How does an antibody loop grip a surface made largely of small hydrophobic side chains and bare backbone? The site considered here, on a nitroreductase from Pseudomonadota, combines helices bearing aliphatic residues and a few charges with a loop rich in glycine and proline. A binder has to cover the nonpolar patches while still offering partners to the polar groups among them.

The target sequence is: MGSGKMDEVRATDFAKDEFKALPDLVKEELEKHRRLYLSDPAAAHMWDPIAIGTPGGPVTCLLLHHKGRKSGEWRNTALQYYRFNGDILIVASRGGTEEPPVWSLNLEANPECRIQVGANGSEATARVITGEERKPYWDFISTEQPAQAEYQARCQREIPIIALDLPEGVTL

The starting binder, a 115-residue nanobody, is: QVQLVESGGALVQPGGSLRLSCAASGFTVSDYAMRWYRQAPGKEREWVAGMSFYNGLTSYEDSVKGRFTISRDDARNTVYLQMNSLKPEDTAVYYCNVLIEGQYWGQGTQVTVSS

Backbone model:
Amino acid sequence: MGSGKMDEVRATDFAKDEFKALPDLVKEELEKHRRLYLSDPAAAHMWDPIAIGTPGGPVTCLLLHHKGRKSGEWRNTALQYYRFNGDILIVASRGGTEEPPVWSLNLEANPECRIQVGANGSEATARVITGEERKPYWDFISTEQPAQAEYQARCQREIPIIALDLPEGVTL
Amino acid sequence: QVQLVESGGALVQPGGSLRLSCAASGFTVSDYAMRWYRQAPGKEREWVAGMSFYNGLTSYEDSVKGRFTISRDDARNTVYLQMNSLKPEDTAVYYCNVLIEGQYWGQGTQVTVSS
């Protein structure tokens, strides 16, 4: 009766109550994708997160270049992104952990960043979506990626939605 | 050397069934997420099904849910796509895919669903 059906298992299930070794598995899979974005960005743009427990097939990902808030060194992170209301959006969910992702802390300290969408890149400025404006953005994102709603349910912090503003006249 | 070889494509009537195979070498299929894609004439290659390596999670494109099943045989290092209730819109070249340090694809196997 469901014996041939594999239940959806998401990265947050592993982060909340799972074995300690599973967070390392998720890190390894994310690192593989980040390296692919560096070596073959066109092939990395659509990425299937089933390897980290997220069903639904390939999703659009960007490579974010962000400046370390303590070191001042540039780092890069591959992230699923969304397009809504003319904005390119990333979500600082870190799978629903209470600690925010390091890249979001880096953007908070220095909003000037760079992004690659596939092989095409641009400077960008990070802007947190707050207040009454946030609700329609969240409704869109959680519909497009239901896992985000599950992540929000698992933590007390309000997960930030971050818009990546491009220079005038630039589109990605 | 990573290699993927698809087989089992054929001409079948609507409502028929096929099982595709993807024989892998150069890596162990149970260590990586494995995927099936398809490409119809004049269209972009599209994702069909995926299988996680560590928890058995499977996922399917909406139009094939309930009709297609991805599975694997670890002893044979082979991934399968069981396709039931086939429709003309399932006509495509089917590709097996794995991401290791890069994307790897097989040569594809042709499935044709026609009366």

Residues are numbered sequentially along each chain, not by an antibody scheme. Every structure and binding effect described here comes from computation rather than measurement. Each mutant is built from and compared with the reference, the best design so far.

What does Phe53Pro do in the binder's CDR2, where the phenyl ring lies against target Leu25 and Glu29? Predicted affinity decreases sharply. Proline touches target Ala51 instead. Binder Trp47 gains a hydrogen bond to target Asp48, but binder Arg35 loses its salt bridge to that residue, and binder Ser52 and Tyr54 lose hydrogen bonds to the backbone of target Ile50 and Gly53, respectively. Proline probably both removes useful surface and distorts the loop.

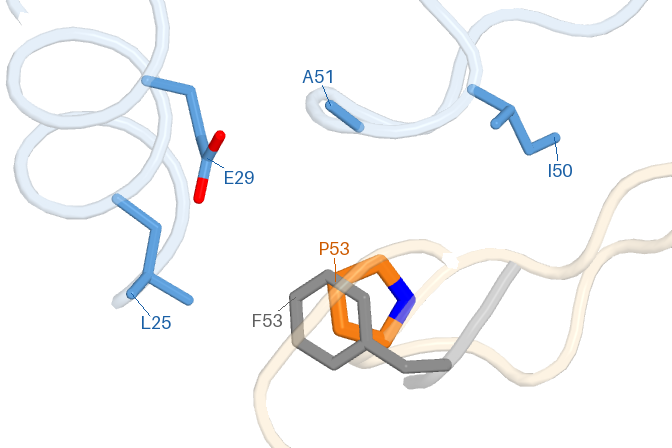
Phe53Pro near target Leu25, Glu29, Ile50 and Ala51, with the old side chain in gray, the new one in orange and target residues in blue. In every panel, a dashed line is a polar contact in that particular model; the text counts only contacts that most of the models share.

How does Leu57Arg fare, given that this CDR2 leucine rests on target Ile50, Gly53 and Pro55? The mutant underperforms badly in silico. No reliable binding mode emerges, so its contacts are unknown, but a long, charged side chain plausibly suits this compact nonpolar patch poorly.

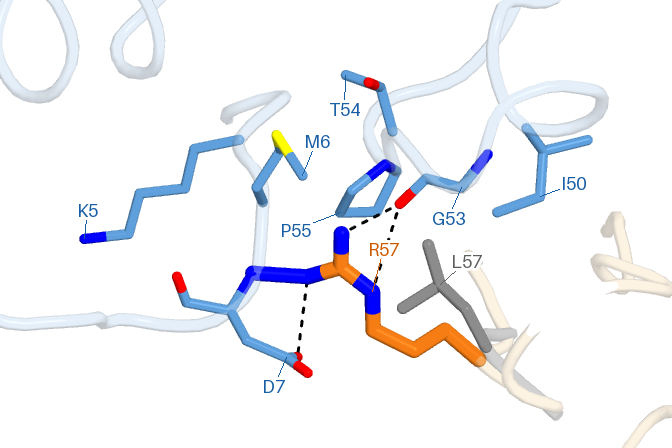
Leu57Arg with target Ile50, Gly53, Thr54 and Pro55.

Nearby, binder Ser59 touches target Pro55 and hydrogen bonds to the backbone of target Gly56. What follows from Ser59Gly? Predicted binding is greatly reduced, and the binder cannot be placed with confidence. Glycine has no hydroxyl to offer the target's backbone, and it may also loosen the end of CDR2.

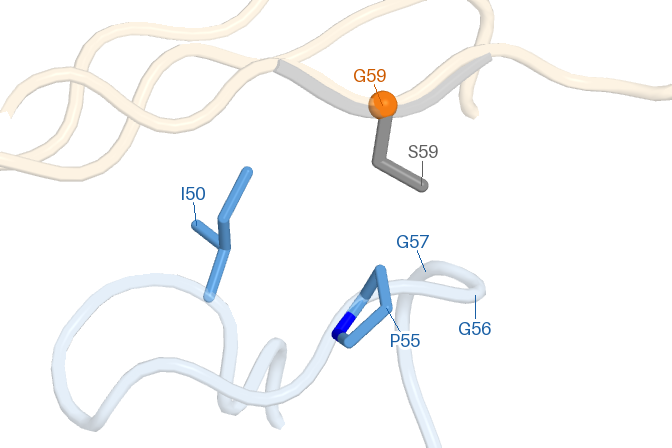
Ser59Gly laid onto the reference pose, with target Pro55, Gly56 and Gly57.

Binder Tyr54, also in CDR2, contacts target Phe14, Leu25, Ala51 and Ile52 and hydrogen bonds to the backbone from Ala51 to Gly53. What is the effect of Tyr54Val? It is computed to be strongly unfavorable, and the model settles on no trustworthy arrangement. Valine may be too short to reach the surrounding hydrophobic side chains.

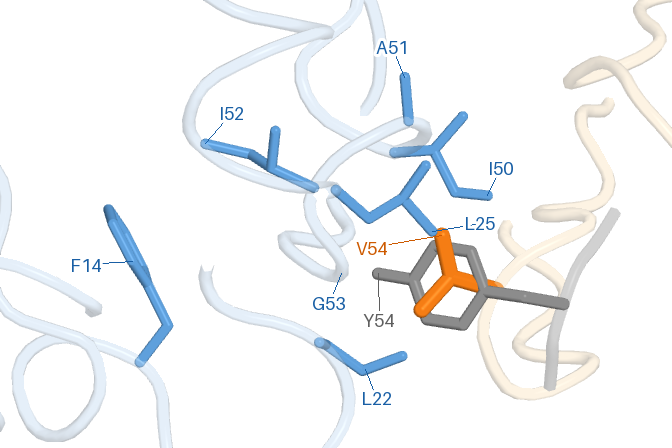
Tyr54Val with target Phe14, Leu22, Leu25 and Ile52.

What about Tyr54Glu + Leu99Val, which changes the same tyrosine along with a CDR3 leucine that only grazes target Leu36 and Trp47? The pair is predicted to impair binding severely, again leaving the pose uncertain. A carboxylate among nonpolar groups and backbone carbonyls is a likely liability, although the two replacements cannot be judged separately.

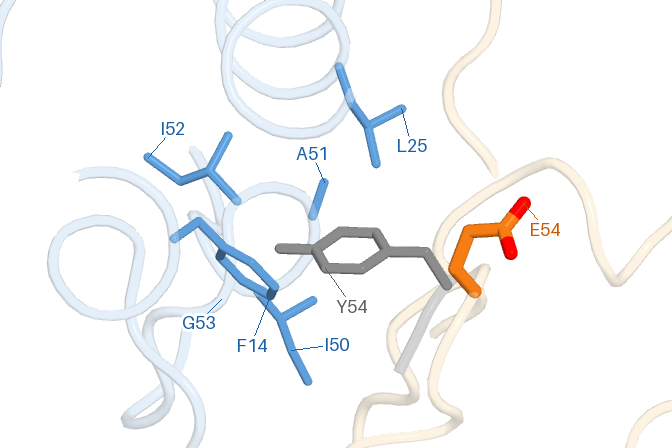
Tyr54Glu laid onto the reference pose, with target Phe14, Leu25, Ala51 and Ile52.

Phe53Leu exchanges the ring lying against target Leu25 and Glu29 for a branched aliphatic group. How do the two compare? Predicted affinity decreases steeply with leucine, and no dependable complex is obtained. Taken with the proline mutant, this suggests that hydrophobicity alone is insufficient here and that a flat aromatic face matters.

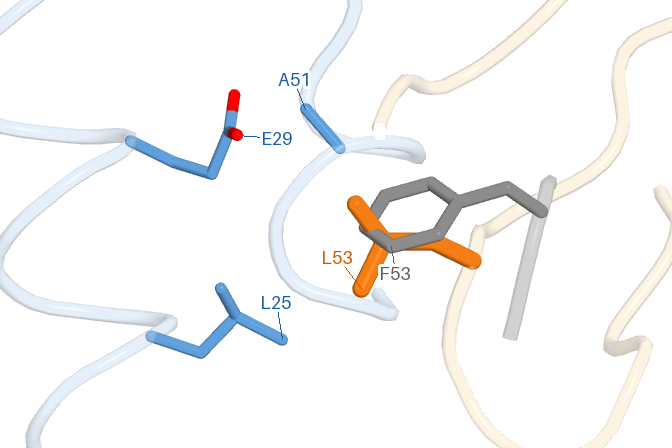
Phe53Leu with target Leu25, Glu29 and Ala51.

In CDR3, binder Gln103 makes only glancing contact with target Leu36 and Ala43. What does Gln103Tyr bring? This mutant outperforms the reference by a wide margin in silico and takes its place. Tyrosine settles against both residues and hydrogen bonds to the backbone of target Met46, while binder Tyr54 loses touch with target Phe14. The likely advantage is that one side chain supplies both a broad ring for the nonpolar patch and a hydroxyl for the backbone beside it.

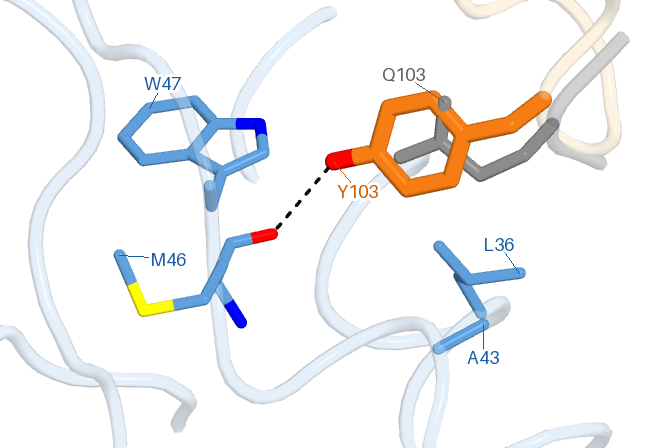
Gln103Tyr with target Leu36, Ala43, Met46 and Trp47.

With Tyr103 in place, binder Leu57 lies against target Gly53 and Pro55. How does the interface respond to Leu57Trp? The replacement is computed to be highly unfavorable. The indole contacts target Val9, Asp13 and Phe14 instead of the loop. Binder Arg35 gains a hydrogen bond to the backbone of target Asp48, but binder Ser52 loses its bond to the backbone of target Ile50. Like arginine, tryptophan seems too large for the leucine's place.

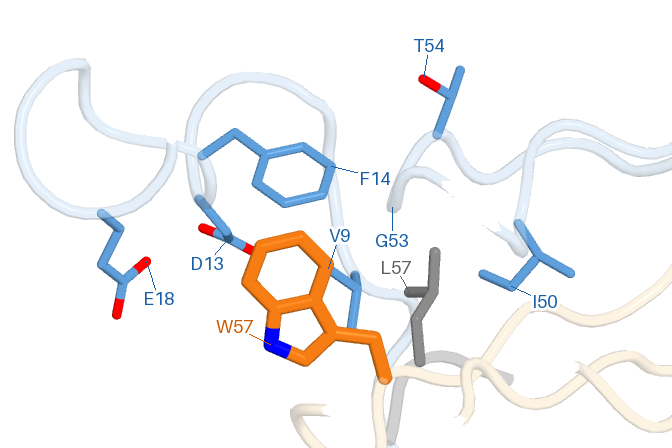
Leu57Trp with target Val9, Asp13, Phe14 and Gly53.

What happens with Tyr54Ile + Leu57Val, when the reference has its tyrosine against target Leu22 and Leu25 and its leucine against target Gly53 and Pro55? Predicted binding is improved, and this mutant becomes the reference. Ile54 nestles among target Leu22, Leu25, Val26 and Ile52, while Val57 covers target Ile50 and Pro55. Binder Ala33 now reaches Ile50 too, and binder Asn55 meets target Gly53 and hydrogen bonds to its backbone, though the salt bridge from binder Arg35 to target Asp48 is lost.

The smaller side chains may let CDR2 sit closer, with isoleucine retaining a reach that valine lacked at position 54. Neither replacement can take the credit alone, and the earlier Tyr54Val was made in a different background.

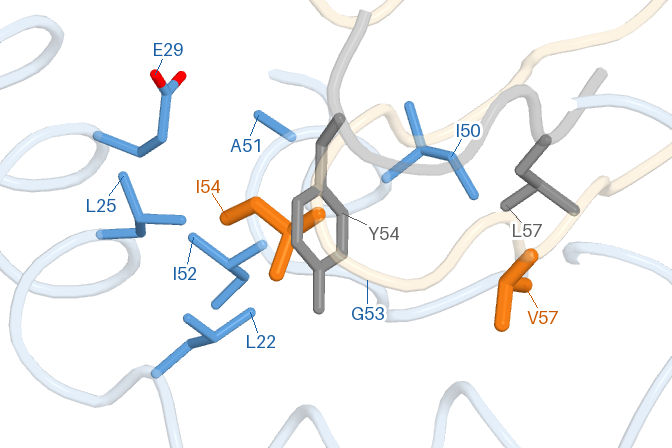
Tyr54Ile + Leu57Val with target Leu22, Leu25, Ile50 and Ile52.

In CDR1, binder Ala33 sits against target Ile50 and Ala51. What difference does the hydroxyl of Ala33Ser make? Predicted binding is essentially unchanged, so alanine stays. Serine still touches Ile50 and hydrogen bonds to its backbone, but the Ala51 contact disappears, as does that between binder Val57 and Ile50. The polar gain and nonpolar losses may cancel.

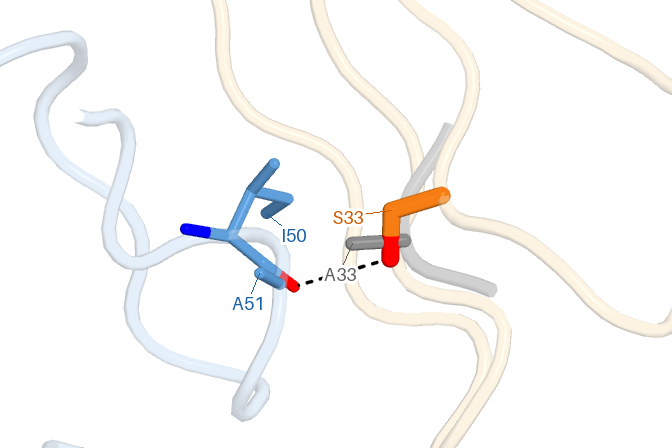
Ala33Ser with target Ile50 and Ala51.

Binder Ile100, in CDR3, has no persistent contact with the target. What comes of Ile100Leu? It is computed to be about neutral and is not carried forward. Leucine just brushes target Lys32, and the backbone of binder Leu99 gains a hydrogen bond to that lysine. Position 100 is probably too peripheral for the choice of isomer to matter.

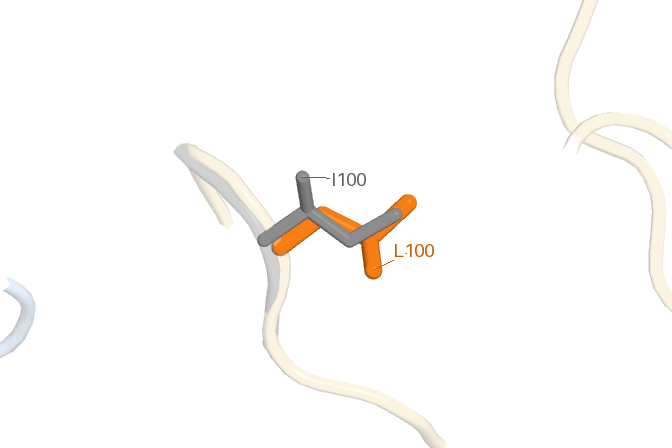
Ile100Leu, with no target residue close enough to be drawn.

In the current reference, binder Phe53 leans on target Glu29, and binder Asn55 touches target Gly53 and bonds to its backbone. Where does Phe53His + Asn55Arg lead? Predicted affinity stays about level, and the reference is retained. The pose shifts: histidine keeps the Glu29 contact and adds a hydrogen bond to it, while arginine leaves Gly53 for target Leu22. Binder Val57 picks up Gly53, and binder Ile54 loses target Val26. Tolerance of histidine fits a preference for a flat ring at position 53, although either replacement could mask the other's effect.

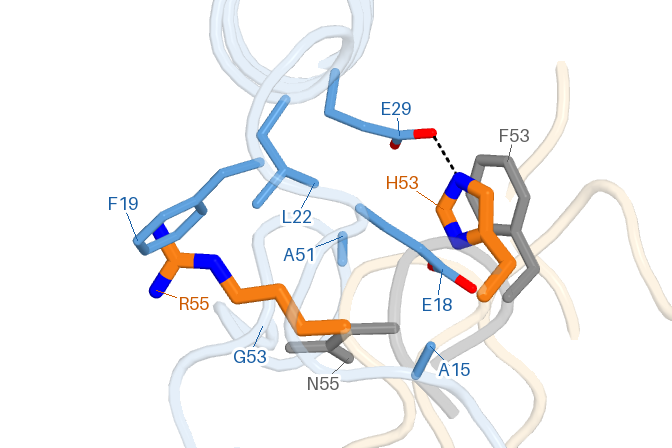
Phe53His + Asn55Arg with target Leu22, Glu29 and Gly53.

Binder Ser59 still touches target Pro55 and bonds to the backbone of target Gly56. How does Ser59Phe turn out? It is predicted to impair binding heavily, and no credible docking arrangement is found. With both glycine and phenylalanine faring poorly, the position appears to need a small side chain that can hydrogen bond.

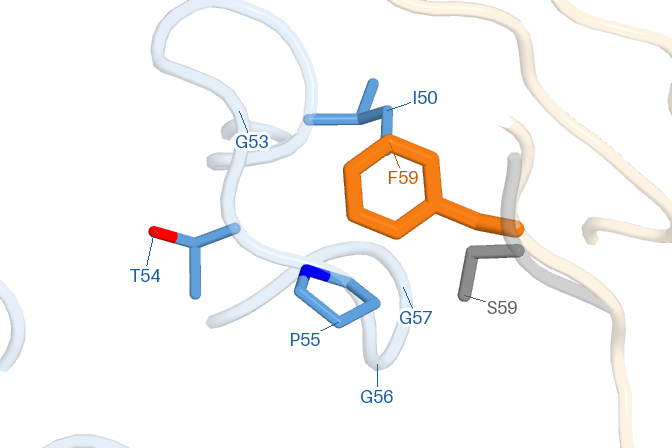
Ser59Phe laid onto the reference pose, with target Pro55, Gly56 and Gly57.

Back in CDR1, binder Tyr32 only skims target Lys32. What does Tyr32Asn change? Predicted affinity increases, making this mutant the reference. Asparagine hydrogen bonds to the lysine, and binder Phe53 regains contact with target Leu25. A short amide probably presents its oxygen to the lysine's amino group more readily than the long tyrosine could.

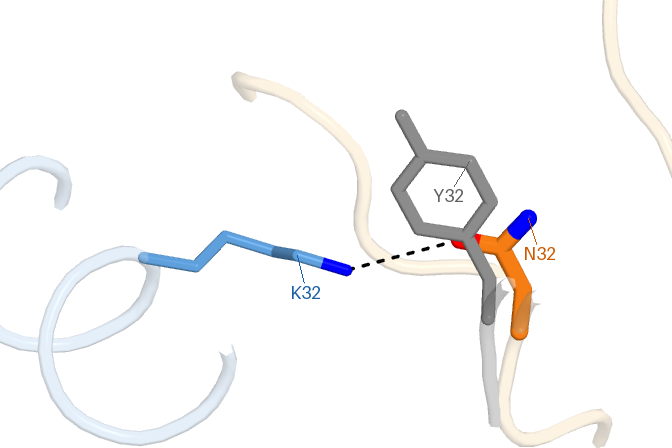
Tyr32Asn with target Lys32.

In CDR2, binder Ser52 touches target Ile50 and hydrogen bonds to its backbone. What is the result of Ser52Tyr? The mutant underperforms in silico and is set aside. The ring spreads across target Ile50, Ala51, Ile52 and Gly53, and binder Arg35 recovers its salt bridge to target Asp48. However, the serine's hydrogen bond is gone, binder Ile54 loses target Val26 and Ile52, and binder Asn55 no longer bonds to Gly53. The added bulk seems to win contacts at its neighbors' expense.

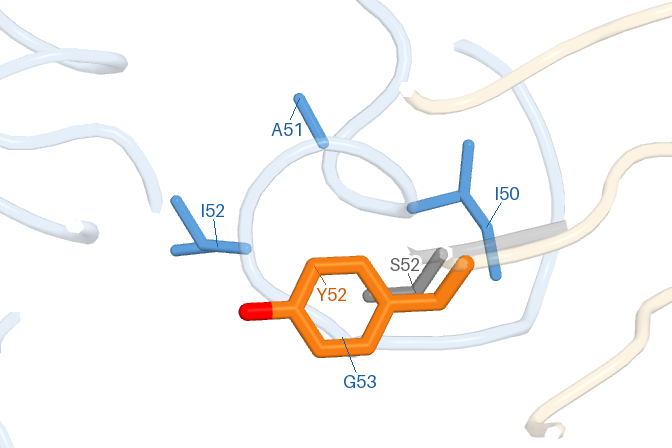
Ser52Tyr with target Ile50, Ala51, Ile52 and Gly53.

The best design overall carries Tyr32Asn + Tyr54Ile + Leu57Val + Gln103Tyr. It far outperforms the starting nanobody in silico, and its interface is modelled with confidence.

Its sequence is: QVQLVESGGALVQPGGSLRLSCAASGFTVSDNAMRWYRQAPGKEREWVAGMSFINGVTSYEDSVKGRFTISRDDARNTVYLQMNSLKPEDTAVYYCNVLIEGYYWGQGTQVTVSS

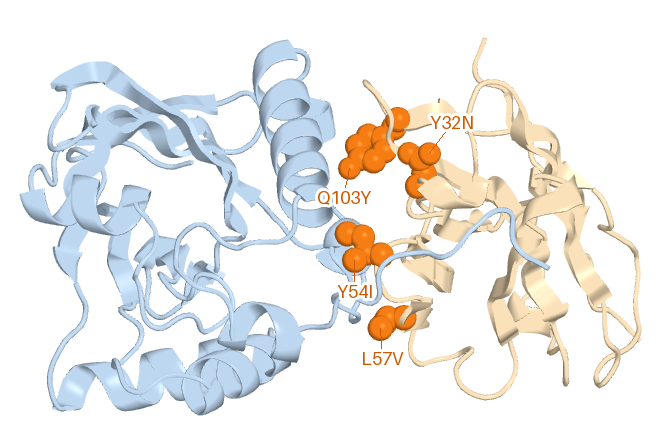
The final complex, with the target in pale blue, the binder in pale orange and side chains that differ from the start as orange spheres.

So what does this target want from a binder? The predictions favor a closely fitted CDR2, with serines at 52 and 59 bonding to the backbone of target Ile50 and Gly56, and an aromatic ring at 53 against target Leu25 and Glu29. They favor Ile54 and Val57 as a pair, the first among target Leu25, Val26 and Ile52 and the second over target Ile50 and Pro55. Beyond CDR2, they favor a short hydrogen-bond acceptor at 32 for target Lys32 and, most strongly, tyrosine at 103 for target Leu36, Ala43 and the Met46 backbone. Binder Trp47 and Arg35, which were never varied, cover target Gly56 to Pro58 and Asp48, respectively, while positions 33 and 100 tolerate conservative changes.

The predictions argue against bulk at 52, 57 or 59, glycine at 59, proline or leucine at 53, and valine alone or possibly an acidic residue at 54. The salt bridge to target Asp48 appears dispensable, and an extra contact seems worth having only when the neighboring residues keep their fit.